Q: The target is the ferredoxin subunit of a nitrite reductase or ring-hydroxylating dioxygenase from Gammaproteobacteria, possibly one domain of it. The binder is a nanobody. Residues are numbered straight along each chain.

Target sequence: MSTTPTPGASALDKRKLLVCASADLTDRQHRIIPVLFKHEPQSAIVLRHGGQVFAYLNQCVHMVRRLDCMHDAVFDAEHEHLRCSMHGIVYDPTTGESLSVLCSGERLEPLRSMEIDGQVYLVDKRVTSPT

Starting nanobody: QVQLVESGGGLVRTGGSLRLSCAASGSISDDDWMKWYRQAPGLQREWIATIYSEGNTNYASSVEGRFTGSRENEETVYLYLNNLEPEDTAVYYCEVDDEDTNENYWGQGTQVTVSS

This is the structural model for those sequences.
């Protein structure tokens, strides 16, 4: 523990980046939103799997490209895994790990997310709104 | 380093109740959320609940309405298991993600067995 929090204020210093209402992110579905990641324009994949929200930087580990660059879809047809549309690298939606022989041992960059009061947020220190 | 110890598991009949506890030792920050998972034999580990630092709790649909999470303090959370069914039989795990290191810390688990 690094600090004693100031009552009612220190936890609120974190910037929440609203993604969507919880009801708008159904299981095995995703949203892609624009972000600044470390001050650079990127996008984030935010998904629900098994009731839990996960978020990743939308950047394939094989090539520096967004996963949906060719097909506008991130989940595969069965909504079981995330898939890069360029070379078909497959990722576990709950860990971001590559399940493909190509890029074995690598994973999508996870982004910290939070679901509170019926809303889904990104709360990652590296992520800010592009506007 | 964080160590997590789950307790409160046991054998209970269908329809019964248990209270699980998770206690952390070591440094836990206010932004480190505590989570409950379970794993039945032969199945993948299943997320059950996330207890945020403010005490708000999200639940998996499979347990919502029957299980209640609460936070006693920064280092201790509970999971109240009500109306237990044989399908709830599993090892229950507590987990925390260290925000600064992105490391996951897991407890050893506590066994819950629900008999018919």
């Amino acid at each position: 523990m690094s600090t004693t929090p100031t009552p009612g204020a220190s936890a609120l210093d974190k910037r929440k980046l609203l993604v969507c209402a919880s009801a708008d992110l159904t299981d095995r579905q995703h949203r892609i939103i624009p972000v600044l990641f470390k001050h650079e324009p990127q996008s984030a994949i935010v998904l629900r799997h098994g009731g839990q929200v996960f978020a990743y930087l939308n950047q394939c580990v094989h090539m520096v490209r967004r996963l949906d660059c060719m097909h506008d879809a991130v989940f595969d047809a069965e909504h079981e895994h995330l898939r890069c549309s360029m070379h078909g690298i497959v990722y576990d939606p709950t860990t971001g790990e590559s399940l493909s022989v190509l890029c074995s041992g690598e994973r999508l960059e996870p982004l910290r997310s939070m679901e509170i009061d019926g809303q889904v947020y990104l709360v990652d220190k590296r992520v800010t709104s592009p506007t | 380093q964080v160590q997590l110890v789950e307790s409160g598991g046991g054998l209970v009949r269908t329809g019964g109740s248990l209270r699980l506890s998770c206690a952390a030792s070591g440094s836990i920050s206010d932004d480190d959320w505590m989570k409950w998972y379970r794993q039945a034999p032969g199945l993948q580990r299943e997320w059950i609940a996330t207890i945020y630092s403010e005490g708000n709790t999200n639940y998996a649909s499979s347990v919502e309405g029957r299980f209640t999470g609460s936070r006693e303090n920064e280092e201790t959370v509970y999971l109240y298991l009500n109306n237990l069914e044989p399908e709830d039989t599993a090892v229950y795990y507590c987990e925390v993600d260290d925000e600064d290191t992105n490391e996951n810390y897991w407890g050893q688990g506590t066994q819950v067995t629900v008999s018919s």

The structures and outcomes discussed here are all computed predictions, and no experiment has tested them. The first design makes three edits to the starting nanobody: glycine in place of Ser27 and tryptophan in place of Asp31, both in CDR1, and leucine in place of Thr50 in CDR2. How does it fare?

A: It is less likely to bind than the reference, by the model. In the reference, Asp31 hydrogen-bonds through its backbone to the target's Arg112, Thr50 only grazes the target's Gln52, and Ser27 has no lasting contact. The variant has no reliable predicted placement, so its new contacts can't be read. One plausible factor is that tryptophan removes a negative charge close to a basic target residue, but the three edits came together and none can be blamed alone. The starting nanobody remains the reference.

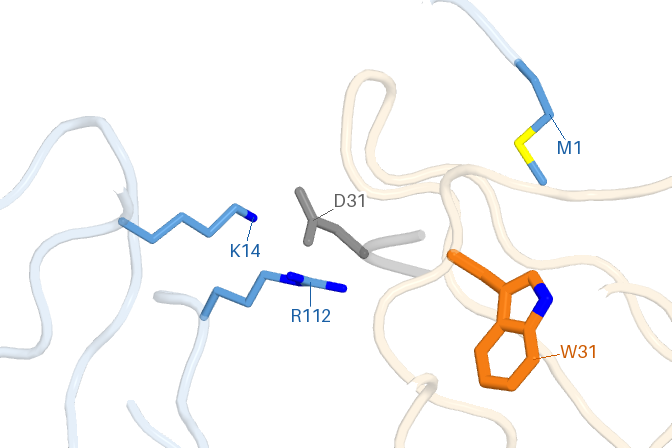
Tryptophan in place of Asp31 (orange, old side chain gray), laid onto the earlier design's pose, with the target's Met1, Lys14 and Arg112 in blue. Dashes in these pictures mark polar contacts in a single prediction; the text counts only contacts that most of the models share.

Q: Next is a single edit in CDR3: lysine in place of Glu99. What happens?

A: This edit is expected to reduce affinity. In the reference, Glu99 packs against the target's Arg112 and Lys125 and forms a salt bridge with Arg112. Lysine reverses the charge, probably turning attraction into repulsion beside those two basic residues. No dependable pose is predicted for the variant. Glu99 stays.

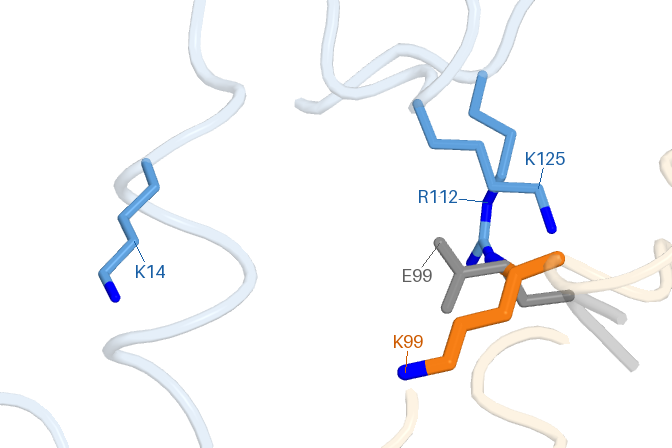
Lysine in place of Glu99, with the target's Lys14, Arg112 and Lys125.

Q: Staying in CDR3, consider tyrosine in place of Asn102, a residue with no steady contact on the target.

A: The design is more likely to bind, by the model, and becomes the reference. Tyr102 now packs against the target's Arg112, Asp124 and Arg126, and hydrogen-bonds to Asp124 and Arg126. The binder also shifts a little, and Glu99 gains a salt bridge with the target's Lys125. A likely reason is that tyrosine offers both an aromatic surface and a polar hydroxyl, where the shorter asparagine reached nothing.

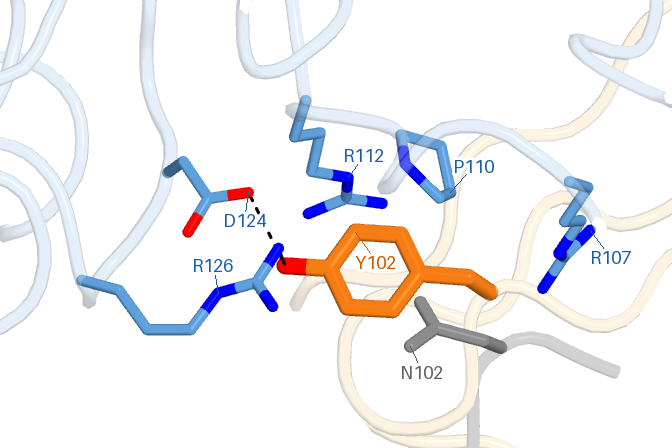
Tyrosine in place of Asn102, with the target's Arg107, Pro110, Arg112, Asp124 and Arg126.

Q: With Tyr102 in the reference, position 99 comes up again, this time with phenylalanine in place of Glu99. What does the model say?

A: Binding is predicted to be far less likely. In this reference Glu99 forms salt bridges with three basic target residues, Arg15, Arg112 and Lys125, and packs on the last two. Phenylalanine has no charge to offer them, which probably accounts for much of the loss. The prediction doesn't settle on a pose for the variant, and Glu99 is kept.

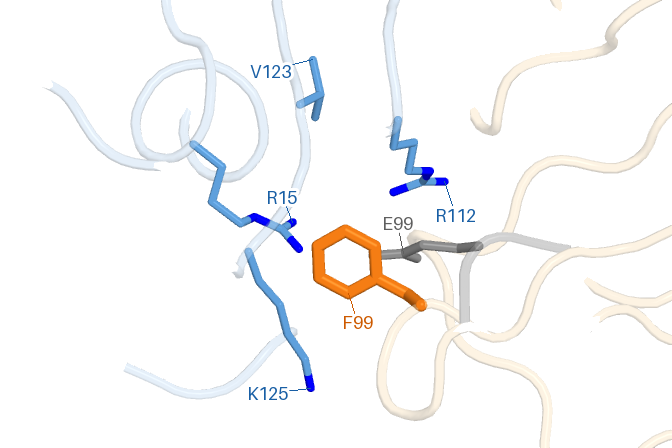
Phenylalanine in place of Glu99, with the target's Arg15, Arg112, Val123 and Lys125.

Q: Now CDR2, with tryptophan in place of Tyr52. Both side chains are aromatic. Does the swap hold up?

A: It does not: the edit is expected to reduce affinity greatly. Tyr52 packs on the target's Met114, and its side chain hydrogen-bonds to the backbone of the target's Glu115. Tryptophan keeps an aromatic ring but is bulkier and lacks tyrosine's hydroxyl, so it may be unable to do both jobs here. Its own contacts are unknown, since no trustworthy pose emerges. Tyr52 remains.

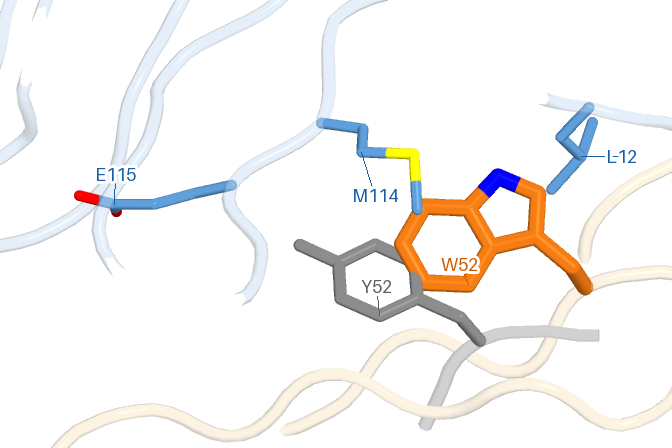
Tryptophan in place of Tyr52, with the target's Leu12, Met114 and Glu115.

Q: What about arginine in place of Tyr52, which is polar and long but not aromatic?

A: Again the design is far less likely to bind, by the model. The same two contacts are at stake, the packing on the target's Met114 and the hydrogen bond to the backbone of Glu115. Arginine can hydrogen-bond but brings no aromatic ring, and its positive charge may be unwelcome near so many basic target residues. The variant's position is too uncertain to show what it touches. The reference is unchanged.

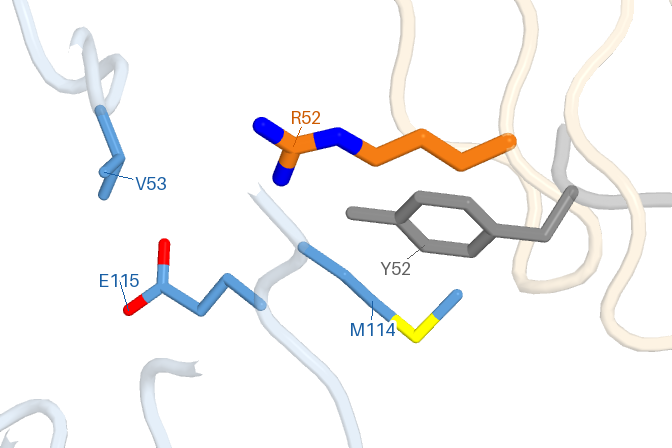
Arginine in place of Tyr52, with the target's Val53, Met114 and Glu115.

Q: A smaller edit, also in CDR2, puts aspartate in place of Asn58. The two side chains are nearly the same size. How does it do?

A: The model expects it to reduce affinity. Asn58 hydrogen-bonds to the target's Glu115. Aspartate is similar in size but negatively charged, so it probably repels that glutamate. The predicted pose is not firm enough to confirm this. Asn58 stays in the reference.

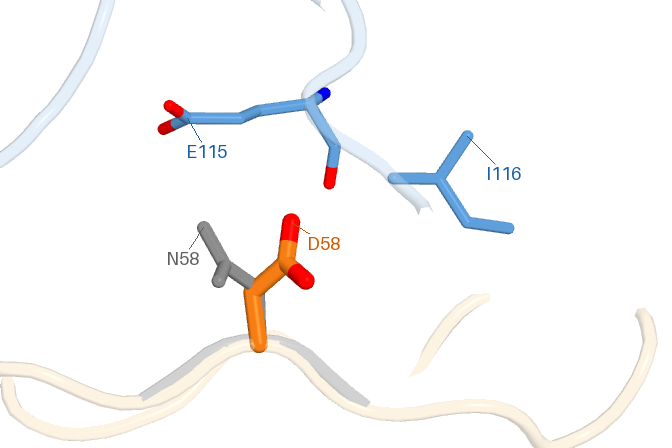
Aspartate in place of Asn58, laid onto the earlier design's pose, with the target's Glu115 and Ile116.

Q: The following design combines three edits: asparagine in place of Asp32 in CDR1, and arginine in place of Asp97 and phenylalanine in place of Glu99 in CDR3. What is the outcome?

A: The design is predicted more likely to bind, and all three edits carry forward. Before, Asp32 merely brushed the target's Arg112, Asp97 hydrogen-bonded to Arg112 through its backbone, and Glu99 held its three salt bridges. Now Asn32 and Arg97 have no steady contact, while Phe99 packs on Arg112.

The binder shifts as well. Asp31 exchanges its backbone hydrogen bond for a salt bridge with Arg112, and the binder's Lys35 hydrogen-bonds to the target's Gln52. In return, Asp100 loses its salt bridge with Lys125, and Tyr102 its hydrogen bond to Asp124. Phenylalanine at 99 did badly alone on this same reference, so the gain depends on its companions, though nothing shows whether one or both are needed.

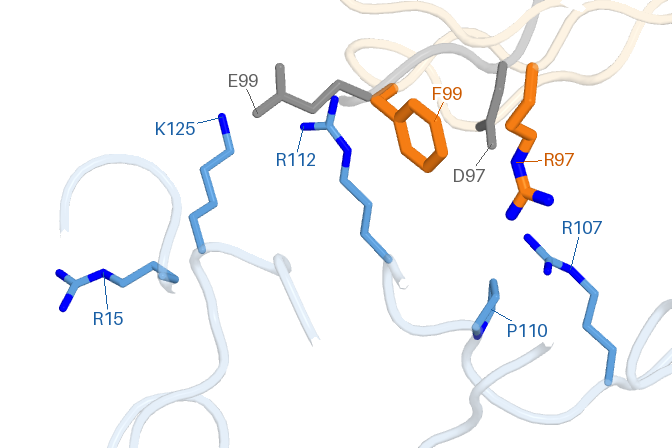
Phenylalanine in place of Glu99 and arginine in place of Asp97, with the target's Arg15, Arg107, Pro110, Arg112 and Lys125.

Q: On that new reference, CDR2 gets arginine in place of Glu54, which only skims the target's Met114. Does it matter?

A: A great deal, according to the model: the design is far less likely to bind. So slight a contact doesn't explain so large a drop. The reversal of charge near a basic surface may contribute, but the variant has no clear pose in which to check. Glu54 is retained.

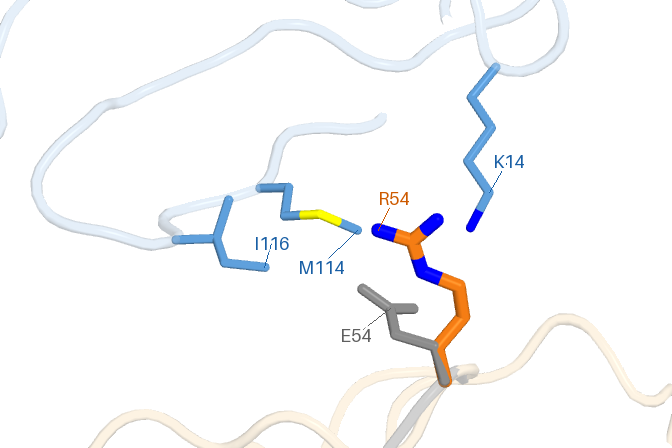
Arginine in place of Glu54, laid onto the earlier design's pose, with the target's Lys14, Met114 and Ile116.

Q: And leucine in place of Glu54, which removes the charge without reversing it?

A: This too is expected to cut affinity sharply. A greasy side chain might have suited the neighbouring Met114, yet the prediction gives no settled pose. Both replacements lose the negative charge, which hints that the charge itself is useful, although the reference's faint contact with Met114 can't prove it. Glu54 stays.

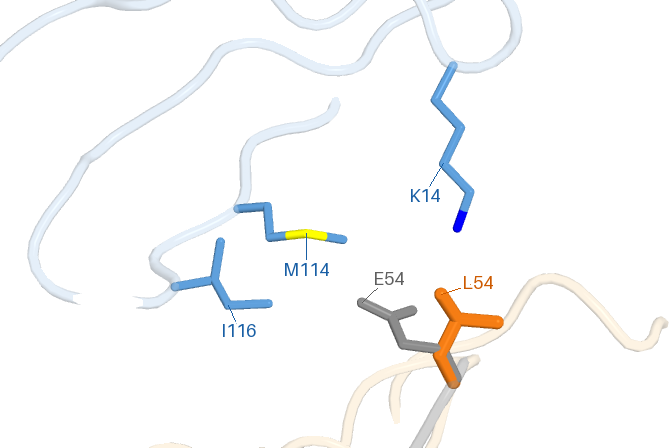
Leucine in place of Glu54, laid onto the earlier design's pose, with the target's Lys14, Met114 and Ile116.

Q: Back in CDR3, the newly introduced Arg97 has no steady contact. Suppose phenylalanine takes the place of Arg97.

A: The design becomes far less likely to bind, by the model. The contacts offer no explanation, because Arg97 touches nothing steadily in the reference and the variant can't be placed with confidence. What the result does suggest is that arginine suits this position better than phenylalanine, even before its role is visible. Arg97 is kept.

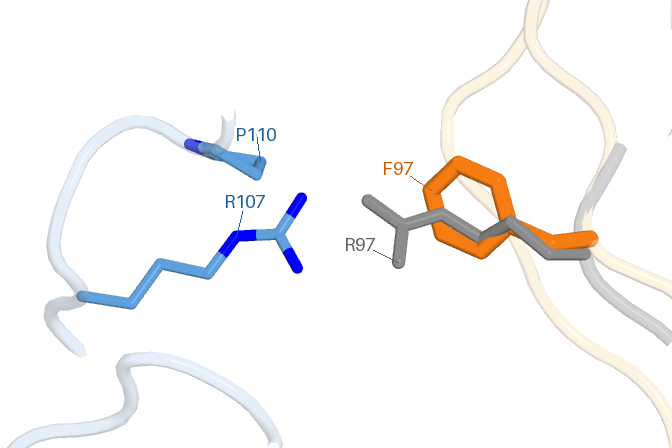
Phenylalanine in place of Arg97, with the target's Arg107 and Pro110.

Q: Position 52 returns with leucine in place of Tyr52. Is a plain hydrophobic side chain enough?

A: Apparently not, as affinity is expected to fall heavily. In the reference, Tyr52 packs on the target's Met114 and Glu115 and hydrogen-bonds to the backbone of Glu115. The variant is predicted to bind in a different pose, where Leu52 does no more than graze the target's Gln52. Leucine can be buried but can't hydrogen-bond through its side chain, which probably costs it the anchor. Tyr52 stands.

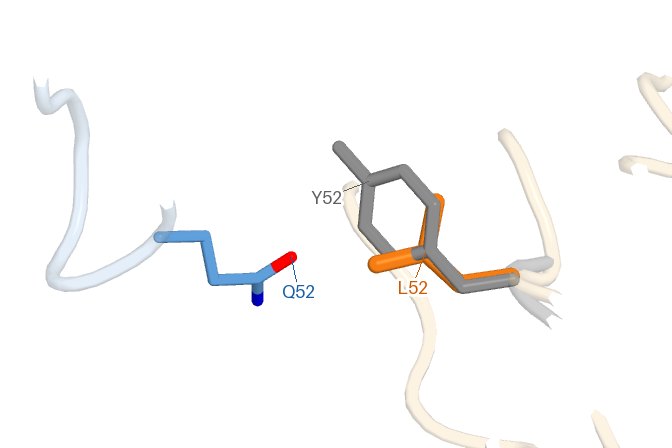
Leucine in place of Tyr52, with the old binder laid onto the new pose and the target's Gln52 shown.

Q: Trp33 in CDR1 packs on four target residues: Arg112, Ser113, Met114 and Val123. The next edit is aspartate in place of Trp33. What does it do?

A: It is expected to enhance affinity, and Asp33 joins the reference. The broad packing disappears, and a salt bridge with the target's Arg112 replaces it. Around it, Asp31 gains a salt bridge with Arg15, Ser53 a hydrogen bond to Arg112, and Glu54 packs on Leu12, while Tyr52 loses its packing on Glu115. Pairing opposite charges, with less bulk in the way, probably outweighs the lost surface.

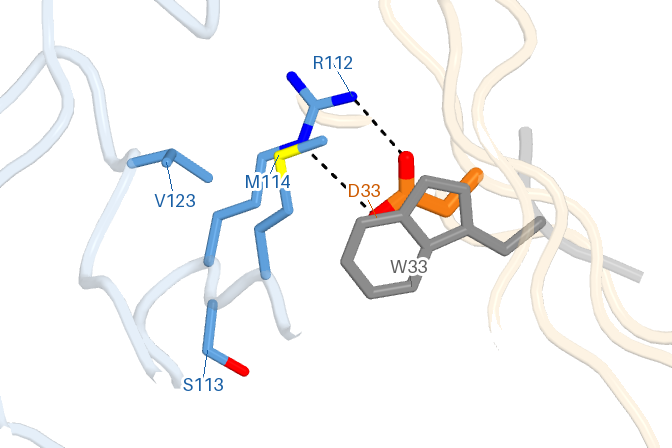
Aspartate in place of Trp33, with the target's Arg112, Ser113, Met114 and Val123.

Q: If acids do well facing this target, what of glutamate in place of Tyr52?

A: By the model, this design is less likely to bind. Tyr52 gives up its packing on the target's Met114 and its hydrogen bond to the backbone of Glu115, and Glu52 finds no steady contact. The binder shifts, so that its Tyr37 gains contacts with the target's Thr94 and Thr95. However, the salt bridges of Asp31 with Arg15 and Asp33 with Arg112 are lost, as is Lys35's hydrogen bond to Gln52. A negative side chain is probably a poor match for a spot beside the target's Glu115. Tyr52 remains.

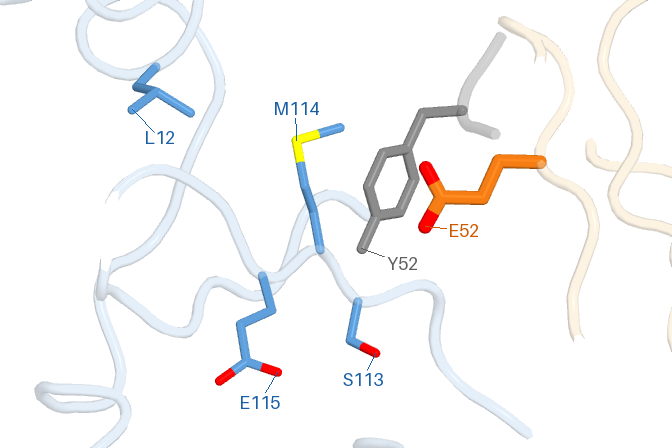
Glutamate in place of Tyr52, with the target's Leu12, Ser113, Met114 and Glu115.

Q: In CDR3, Asn104 just brushes the target's Arg107. The edit is phenylalanine in place of Asn104. What follows?

A: The model rates the design more likely to bind, and it becomes the reference. Phe104 packs on the target's Pro110, a natural partner for an aromatic ring. Elsewhere, Glu54 now forms a salt bridge with Arg112, and Arg97 packs on Phe54 and hydrogen-bonds to the backbone of Thr94, all three being target residues. The one listed loss is Phe99's backbone hydrogen bond to Lys125.

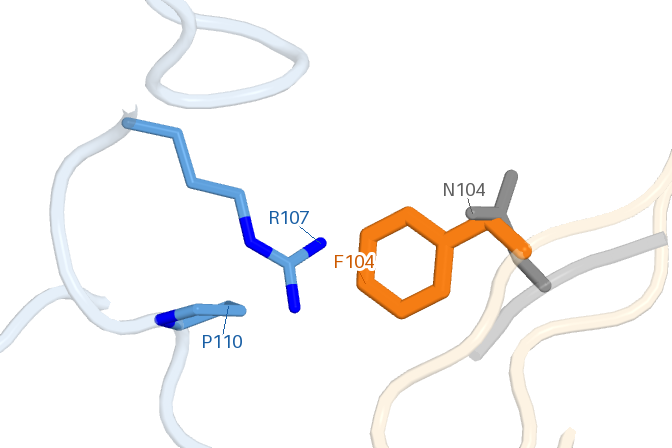
Phenylalanine in place of Asn104, with the target's Arg107 and Pro110.

Q: On this reference, aspartate takes the place of Tyr52, an acid shorter than glutamate. How does that turn out?

A: It is expected to reduce affinity severely. Tyr52 was packing on the target's Met114 and Ile116 and hydrogen-bonding to the backbone of Glu115, whereas Asp52 has no steady contact. The binder shifts, and Tyr37 trades its hydrogen bond to Gln52 for contacts with Thr94 and Thr95. Asp31 loses its salt bridge with Arg15, and Lys35 its hydrogen bond to Gln52. Aspartate is probably too small and too negative to stand in for tyrosine here.

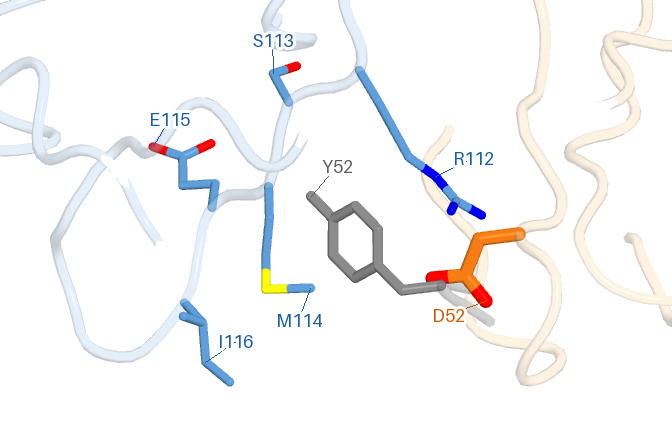
Aspartate in place of Tyr52, with the target's Arg112, Ser113, Met114, Glu115 and Ile116.

Q: Which design is the overall best, then?

A: It is the reference carrying Asn32, Asp33, Arg97, Phe99, Tyr102 and Phe104. It is predicted to be far more likely to bind than the starting nanobody, with a confidently modelled interface.

Best design: QVQLVESGGGLVRTGGSLRLSCAASGSISDDNDMKWYRQAPGLQREWIATIYSEGNTNYASSVEGRFTGSRENEETVYLYLNNLEPEDTAVYYCEVRDFDTYEFYWGQGTQVTVSS

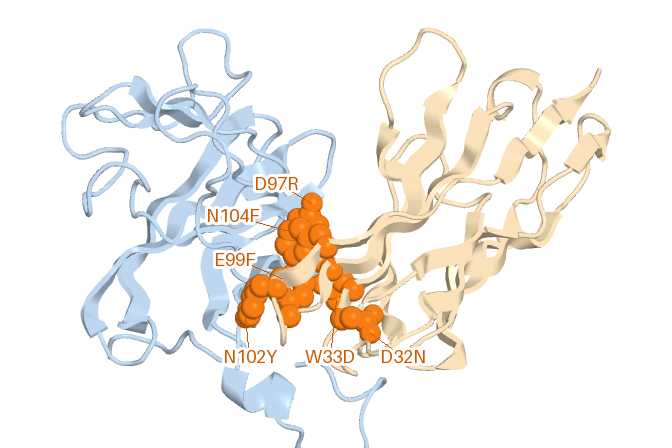
The whole final complex, with the target in pale blue, the binder in pale orange and the side chains that differ from the start as orange spheres.

Q: What does this target want from a binder?

A: The predictions favor acids in CDR1 and CDR2 facing the target's basic residues. Asp31 and Asp33 pair with Arg112, Asp31 also with Arg15, and Glu54 is best left as it is, since both arginine and leucine there fare far worse.

Position 52 calls for tyrosine. Tryptophan, arginine, leucine, glutamate and aspartate all lose ground, which suggests that the ring and the hydroxyl matter together. Asn58 should stay neutral beside the target's Glu115.

In CDR3, aromatic side chains are favored at 102, against Asp124 and Arg126, and at 104, against Pro110. Position 99 depends on its surroundings: glutamate suits the early design, phenylalanine works only alongside the edits at 32 and 97, and lysine is disfavored in the one background where it was tried. Arginine is preferred to phenylalanine at 97, while the separate value of Asn32 is unknown.

The main things to avoid are positive charge facing the arginines and lysines, negative charge next to Glu115, and any replacement of Tyr52 that keeps only part of what tyrosine does.